# Fitting a minibinder to the helical surface of a TetR family domain

A binder for the TetR family transcriptional regulator C-terminal domain-containing protein faces a problem of mixed chemistry. The site is largely helical, with leucines and aromatic rings lying among charged and hydrogen-bonding side chains. Covering the nonpolar surface is favorable, but any polar group buried along with it needs a partner to replace the water it loses.

Target sequence: EHDLLLVEPSPASTPDEQLRESLRRVADPGLLTTPYLSLRLHLWALAQADEEFARINAAAFDRYLQGLAALIGNAVSGLSQDESRERAADIVVVQNGMWLTTLLGIDKAAIERGIARTEEIAFAPSRHQAGS

Starting minibinder, 66 residues: MLSKEELKEEFIEFLKSLDNDDEITKELLEKVESSKNPSKIFELALVFFYYLFIEPFGSDFLELLQ

The two are predicted to dock like this:
């Protein structure tokens, strides 16, 4: 895939397909490279050490969560905005773990399990609906 | 402490490692290479990484490239 930097709505056009594609991109071999993962760790270290960088990081992260929550809300009916945001946050925890695990050289199969877990989190039945 | 100048070189190395020739990657690389503002480089790297997975290029990211 030539256009890794532009995650366009791909040949998959439905909201469900768009969300699944987004979740799978964290395992894209073009992105799971040492330069990418090392740089990501470097960005976290700078945000921890510098107040201006921390502020910039928090704003970018908030926009990321909003975007992921929107994809979830578009794909899964019956979710409140708060529930979509909560799922997005849980997914990011898993994604961070997959990135760190890859940097440490741990089993590639663990990444596929992580992707499956993020899909389970994203597509879980609505608690407002499932709890009835 | 990680060096802010090391961030620039590391981000340039990452962009070159993508092995693609799309115009947005080239424009981003040029902007990063010419920038002397560490906060701008940091912001570009963060927005690039966060938006890769969710939004192909939101208006915010494209604005940063101008």

All structures and binding outcomes here are computed rather than measured. Each candidate is made from, and compared with, the best design so far, called the baseline.

## 1. p.Tyr51Phe

Adding p.Tyr51Phe to the binder should leave predicted binding about the same. Removing the hydroxyl ends a hydrogen bond to target Arg63, but the ring still rests against that arginine and now meets Tyr64. The bond appears dispensable. The starting design remains the baseline.

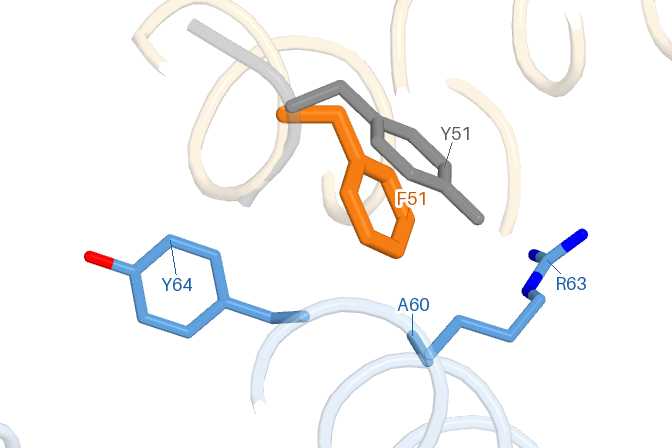
The p.Tyr51Phe change beside target Ala60, Arg63 and Tyr64, with the old side chain gray, the new orange and target residues blue. Throughout, dashed lines are the polar contacts of just the one model drawn; the text follows the consensus of the predictions, so the two can differ.

## 2. p.Ser3Glu, p.Glu10Asn, p.Phe11Gln, p.Tyr51Asn

Within the binder, these changes greatly decrease predicted affinity. In the baseline, Glu10 hydrogen-bonds to target His42 and the Leu39 backbone, Phe11 covers target Leu39, and Tyr51 engages target Arg63. The candidate cannot be placed reliably, so loss of these interactions is only a plausible explanation.

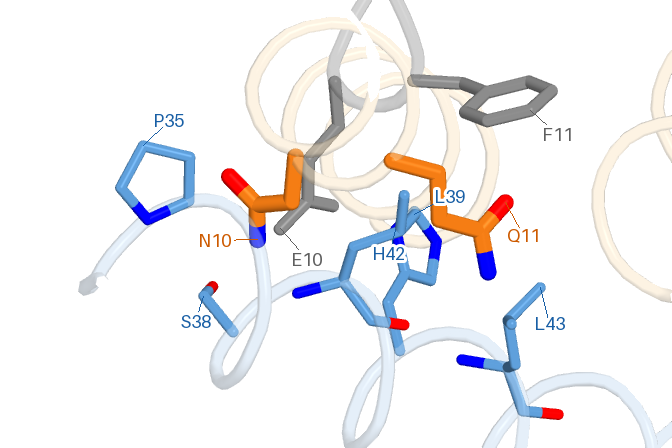
The p.Glu10Asn and p.Phe11Gln changes, laid onto the baseline pose near target Leu39 and His42.

## 3. p.Tyr50Trp, p.Tyr51Met, p.Pro56Lys

Modelled binding strength for this candidate seems level with the baseline. Binder Trp50 reaches target Trp99, while hydrogen bonds to target Asn57 and Arg63 disappear. Binder Met51 and Lys56 only graze the surface. New aromatic contact may offset the losses, but the changes are not kept.

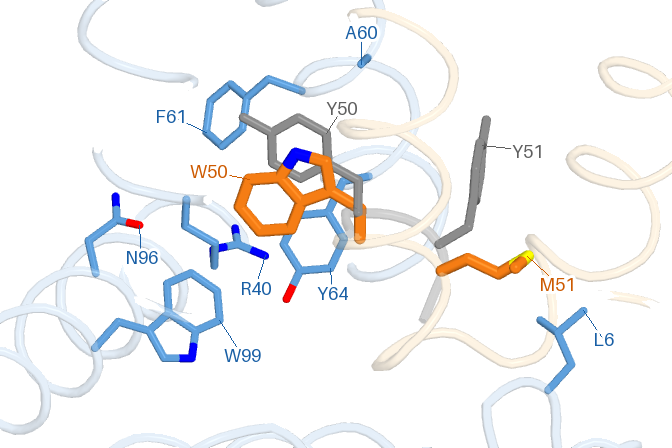
The p.Tyr50Trp and p.Tyr51Met changes with target Ala60, Tyr64 and Trp99.

## 4. p.Leu18Phe, p.Phe42Tyr, p.Phe49Tyr

This candidate's predicted affinity is maintained. Binder Tyr42 hydrogen-bonds to the target's Leu43 backbone, and binder Tyr49 to target Arg40. However, both rings shed some nonpolar contacts, and binder Tyr50 loses its bond to target Asn57. The new bonds may merely repay those costs, and the baseline stands.

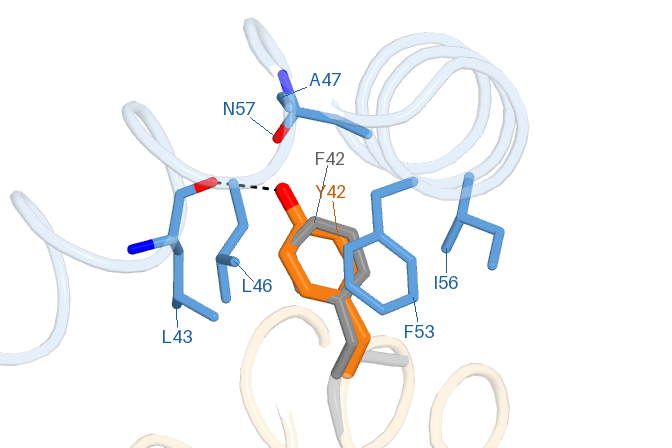
The p.Phe42Tyr change among target Leu43, Leu46 and Phe53.

## 5. p.Leu2Phe, p.Lys4Phe, p.Phe42Ala, p.Pro56Trp

According to the model, this combination likely diminishes binding. Binder Phe42 lies among target Leu43, Leu46, Ala47, Phe53, Ile56 and Asn57, of which alanine reaches only Phe53. The salt bridge from binder Lys4 to target Asp50 also goes. Rings added elsewhere apparently cannot compensate.

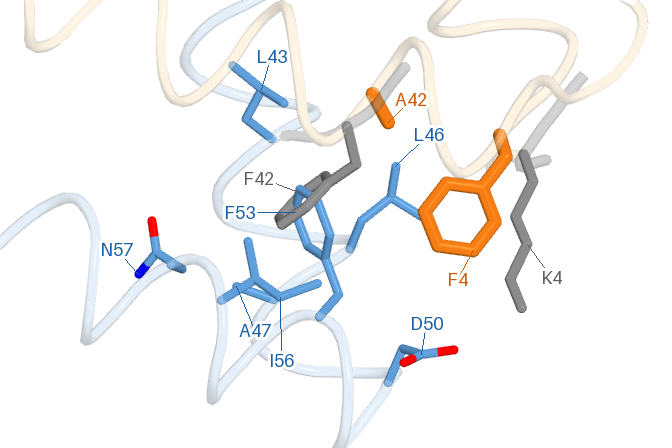
The p.Phe42Ala and p.Lys4Phe changes near target Leu46, Asp50 and Phe53.

## 6. p.Leu2Tyr

Adding p.Leu2Tyr is expected to make binding tighter. Tyrosine keeps leucine's contacts with target His42 and Ala45 and extends to Leu41, while binder Ser3 gains a backbone hydrogen bond to target His42. The larger side chain may seat the terminal loop better, outweighing the lost bond between binder Tyr50 and target Asn57. This becomes the baseline.

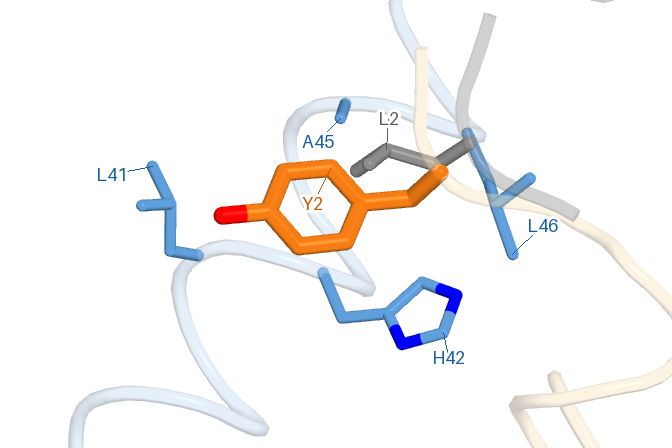
The p.Leu2Tyr change beside target Leu41, His42 and Ala45.

## 7. p.Ser3Val, p.Glu10Tyr, p.Phe42Tyr

Within the binder, these changes decrease computed affinity. Binder positions 3 and 10 give up hydrogen bonds to target Ser38, Leu39 and His42, leaving only packing. Binder Tyr42 again bonds to the target's Leu43 backbone. Since candidate 4 tolerates that tyrosine, the dismantled polar network is the likelier cause.

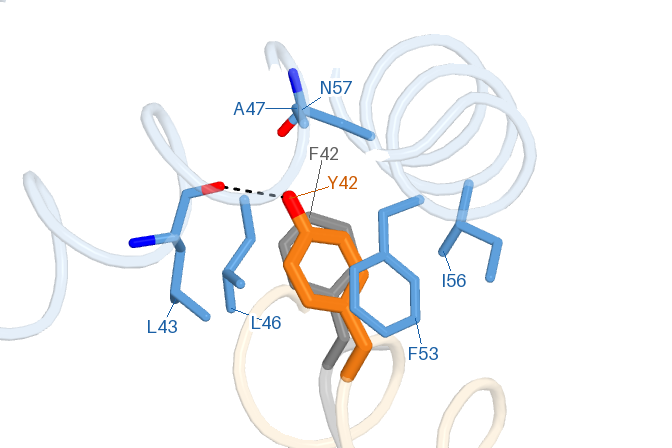
The p.Phe42Tyr change with target Leu43, Ile56 and Asn57.

## 8. p.Phe42Trp

Predicted binding strength for p.Phe42Trp is far lower than for the baseline. Tryptophan loses phenylalanine's contacts with target Leu46 and Ala47, and binder Ser3 and Leu7 disengage from target His42. The indole is probably too bulky to settle here without disturbing its neighbors.

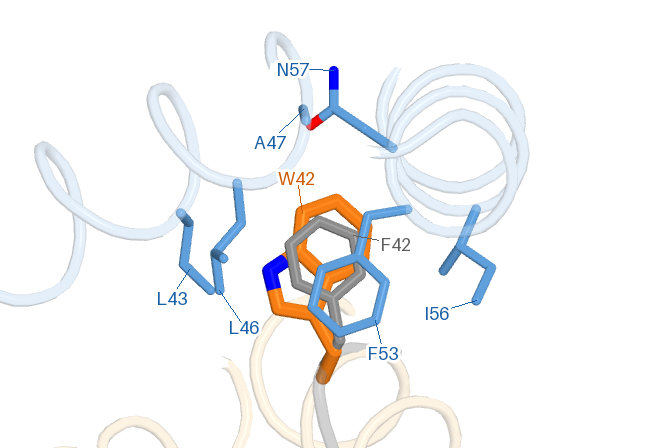
The p.Phe42Trp change among target Leu46, Ala47 and Phe53.

## 9. p.Ser3Thr, p.Ser39Ala, p.Ile54Met

This candidate's modelled affinity increases. Binder Thr3 preserves the backbone bond to target His42, and binder Ala39 exchanges a hydrogen bond to target Glu52 for contact with target Phe53. Binder Met54 meets the same target residues as isoleucine: Tyr64, Gly67, Leu68 and Leu71. Better nonpolar fit is plausible, though no change is isolated. All three enter the baseline.

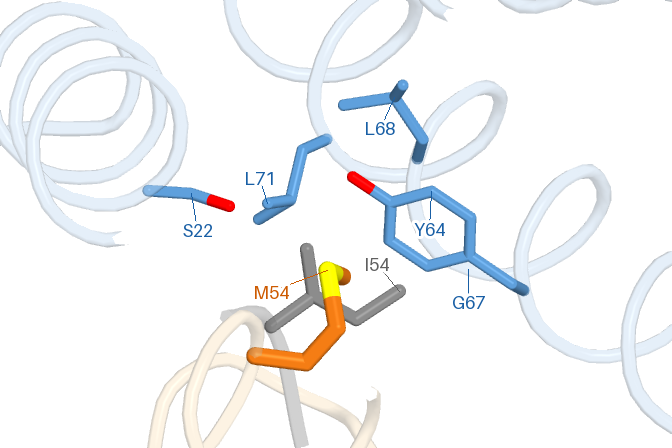
The p.Ile54Met change against target Tyr64, Gly67, Leu68 and Leu71.

## 10. p.Ala39Asp, p.Phe42Leu, p.Tyr51Leu

The model suggests that these changes sharply diminish binding. Binder Leu42 retains only target Phe53 from the ring's former surroundings, the pose shifts, and binder Thr3 loses its bond to target His42. Hydrophobicity alone seems insufficient at binder position 42, although the other changes may contribute.

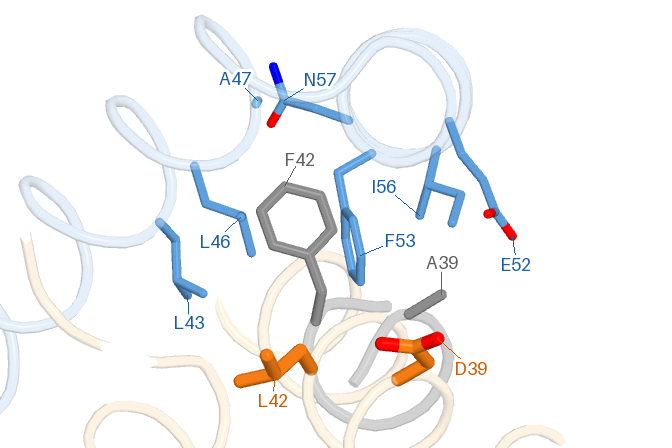
The p.Phe42Leu and p.Ala39Asp changes near target Leu46, Glu52 and Phe53.

## 11. p.Phe49Ile

Adding p.Phe49Ile should make little difference to predicted binding. Isoleucine keeps contact with target Tyr36 but no longer reaches Leu39, Arg40 or Leu43, suggesting that the ring's extra reach is worth little. The baseline keeps phenylalanine.

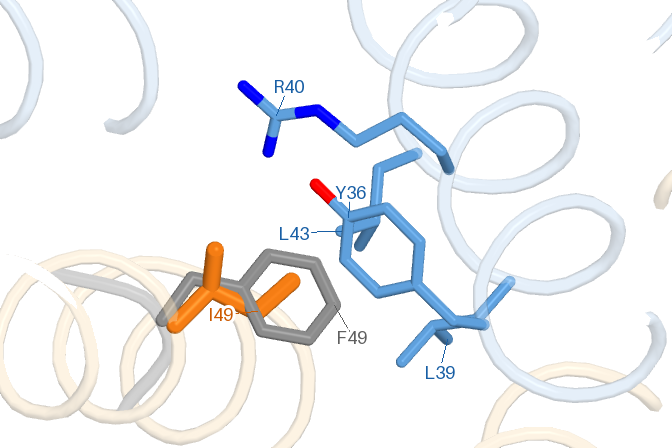
The p.Phe49Ile change with target Tyr36, Leu39, Arg40 and Leu43.

## 12. p.Met1Ile, p.Lys4Ala, p.Asp60Ser

These changes decrease the binder's predicted affinity. Salt bridges vanish between binder Lys4 and target Asp50 and between binder Asp60 and target Arg63, while binder residue 1 remains unengaged. Lost charge pairing is a reasonable explanation, together with loosened contacts at binder Tyr2 and Thr3.

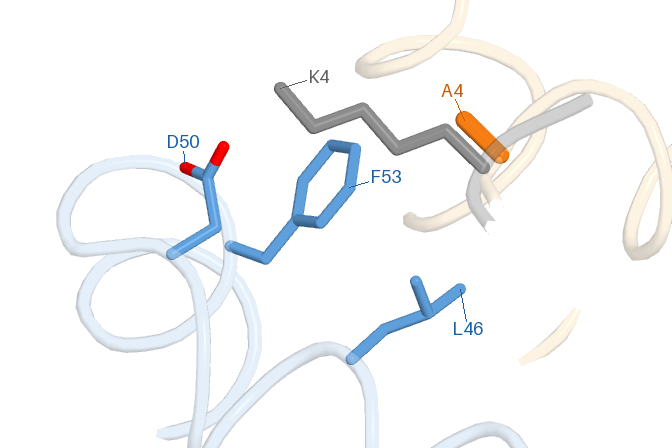
The p.Lys4Ala change beside target Leu46, Asp50 and Phe53.

## 13. p.Val47Tyr

Computed binding strength for p.Val47Tyr seems level with the baseline. Tyrosine reaches target Ala60 and Arg63 where valine has no lasting contact, but binder Leu46 parts from target Leu43. The added coverage brings no net benefit, and the baseline is unchanged.

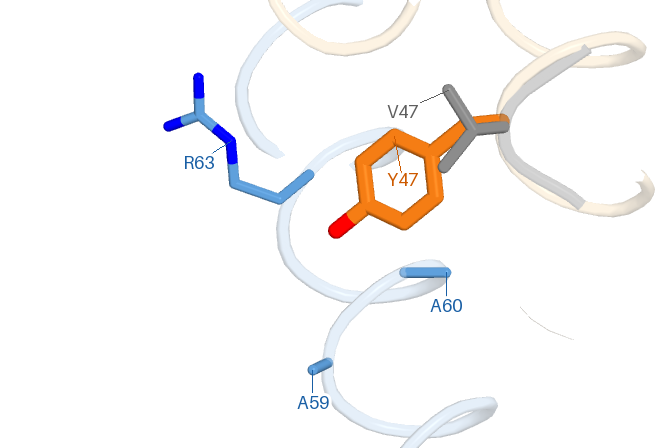
The p.Val47Tyr change near target Ala59, Ala60 and Arg63.

## 14. p.Met1Leu, p.Lys4Tyr, p.Glu10Asp, p.Ile24Glu

This candidate's predicted affinity falls steeply. Binder Tyr4 cannot form the salt bridge to target Asp50, and the shorter binder Asp10 loses hydrogen bonds to target Ser38 and Leu39. Binder Tyr2 and Thr3 also lose contacts. Positions 1 and 24 have no consistent target partner, so any effect there is presumably indirect.

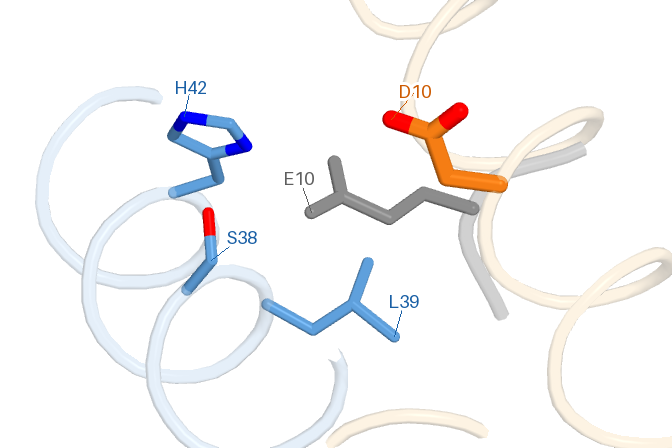
The p.Glu10Asp change beside target Ser38, Leu39 and His42.

## 15. p.Phe48Leu

From what the model says, p.Phe48Leu likely diminishes binding. Neither side chain holds a stable target contact, so direct interactions do not explain the result. Binder Phe14 loses touch with target Leu31, hinting that Phe48 supports the binder's own shape.

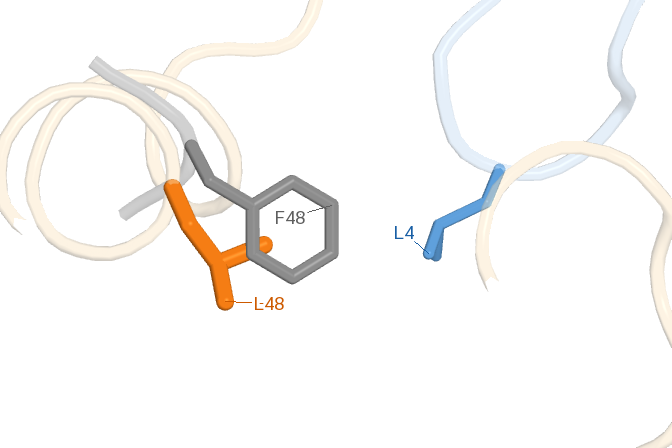
The p.Phe48Leu change with target Leu4.

## 16. p.Glu6Tyr, p.Leu18Arg, p.Tyr51Asn, p.Glu55Tyr

Adding these changes is expected to weaken binding. Binder Arg18 gains a salt bridge to target Asp3, and binder Tyr55 spreads over target Glu8, Pro9, Gln18 and Glu21. However, position 55 loses its backbone bond to target Arg25, and binder Asp60 its salt bridge to target Arg63. The peripheral gains apparently fall short of the losses.

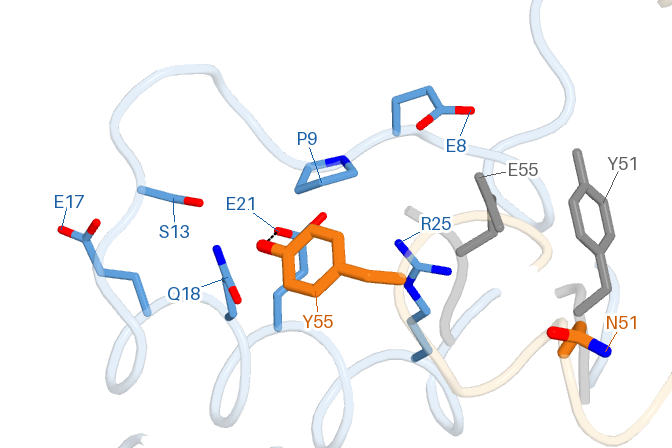
The p.Glu55Tyr and p.Tyr51Asn changes with target Pro9, Gln18, Glu21 and Arg25.

## 17. p.Glu6Ser, p.Glu23Pro, p.Val47Tyr, p.Glu55Pro

Within the binder, these changes increase predicted affinity. Ser6 hydrogen-bonds to target His42, which glutamate only brushes, and Tyr47 covers target Ala60 and Arg63. Binder Pro55 trades a backbone bond to target Arg25 for packing, while Pro23 stays off the interface. The prolines may stiffen the binder. Because p.Val47Tyr alone is neutral, the gain seems to need at least one of its companions. All four are carried forward.

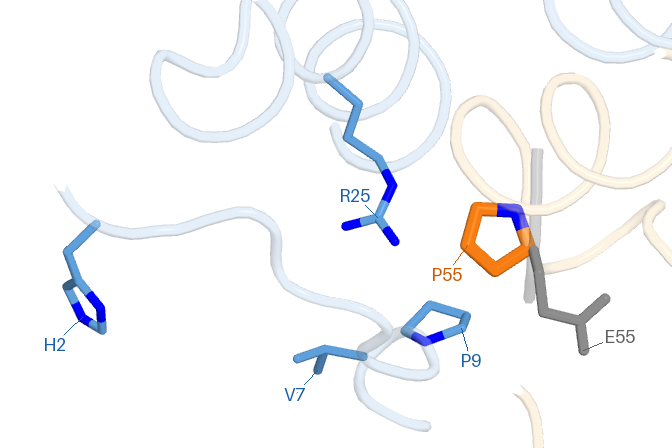
The p.Glu55Pro change near target Val7, Pro9 and Arg25.

## 18. p.Glu10Asp, p.Phe49Ile, p.Tyr50Lys

Modelled binding strength for this candidate seems higher than for the baseline. Binder Asp10 hydrogen-bonds to target His42 in place of Ser38, so aspartate, also present in candidate 14, is not inherently harmful here. Binder Ile49 keeps only target Tyr36, and Lys50 lies along target Arg63 and Tyr64 as tyrosine does. Binder Phe57 gains target Gly67 and Ala70. The benefit may come from this joint resettling, and all three changes are kept.

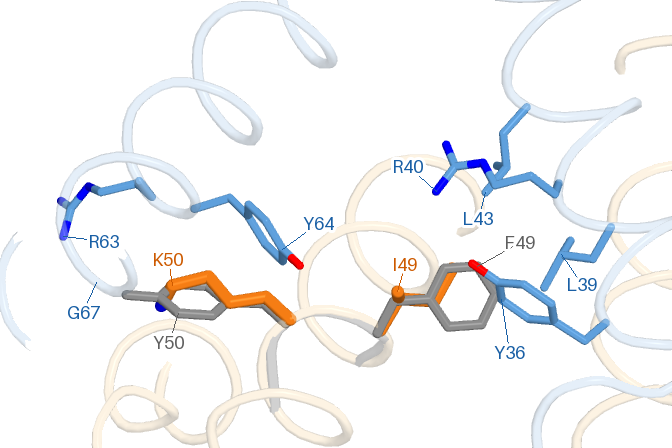
The p.Phe49Ile and p.Tyr50Lys changes with target Tyr36, Arg63 and Tyr64.

## The resulting design

Candidate 18 is the best overall, with predicted binding far stronger than at the start. It combines the changes of candidates 6, 9, 17 and 18.

Final sequence: MYTKESLKEDFIEFLKSLDNDDPITKELLEKVESSKNPAKIFELALYFIKYLFMPPFGSDFLELLQ

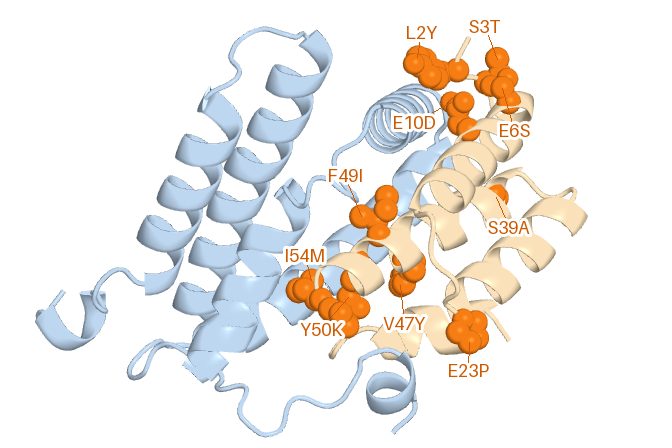
The final complex, with the target pale blue, the binder pale orange and side chains that differ from the start as orange spheres.

## What this target wants

The predictions favor a closely fitted nonpolar center. Binder position 42 prefers phenylalanine against the surface around target Leu43, Leu46 and Phe53. Binder Phe53, never varied, sits among target Val26, Leu31, Tyr36, Tyr64 and Trp99, and a flexible nonpolar residue such as methionine suits neighboring position 54. Binder positions 49 to 51 are more permissive.

Around this center, the favored designs surround target His42 with an aromatic Tyr2 and hydrogen bonds from Ser6, Asp10 and the Thr3 backbone. They also pair binder Lys4 with target Asp50, and binder Asp60 with target Arg63.

The predictions argue against tryptophan at binder position 42 and leucine at 48. Less directly, since the evidence comes from combined changes, they discourage shrinking residue 42, removing those salt bridges, or leaving residue 10 without a hydrogen-bond partner.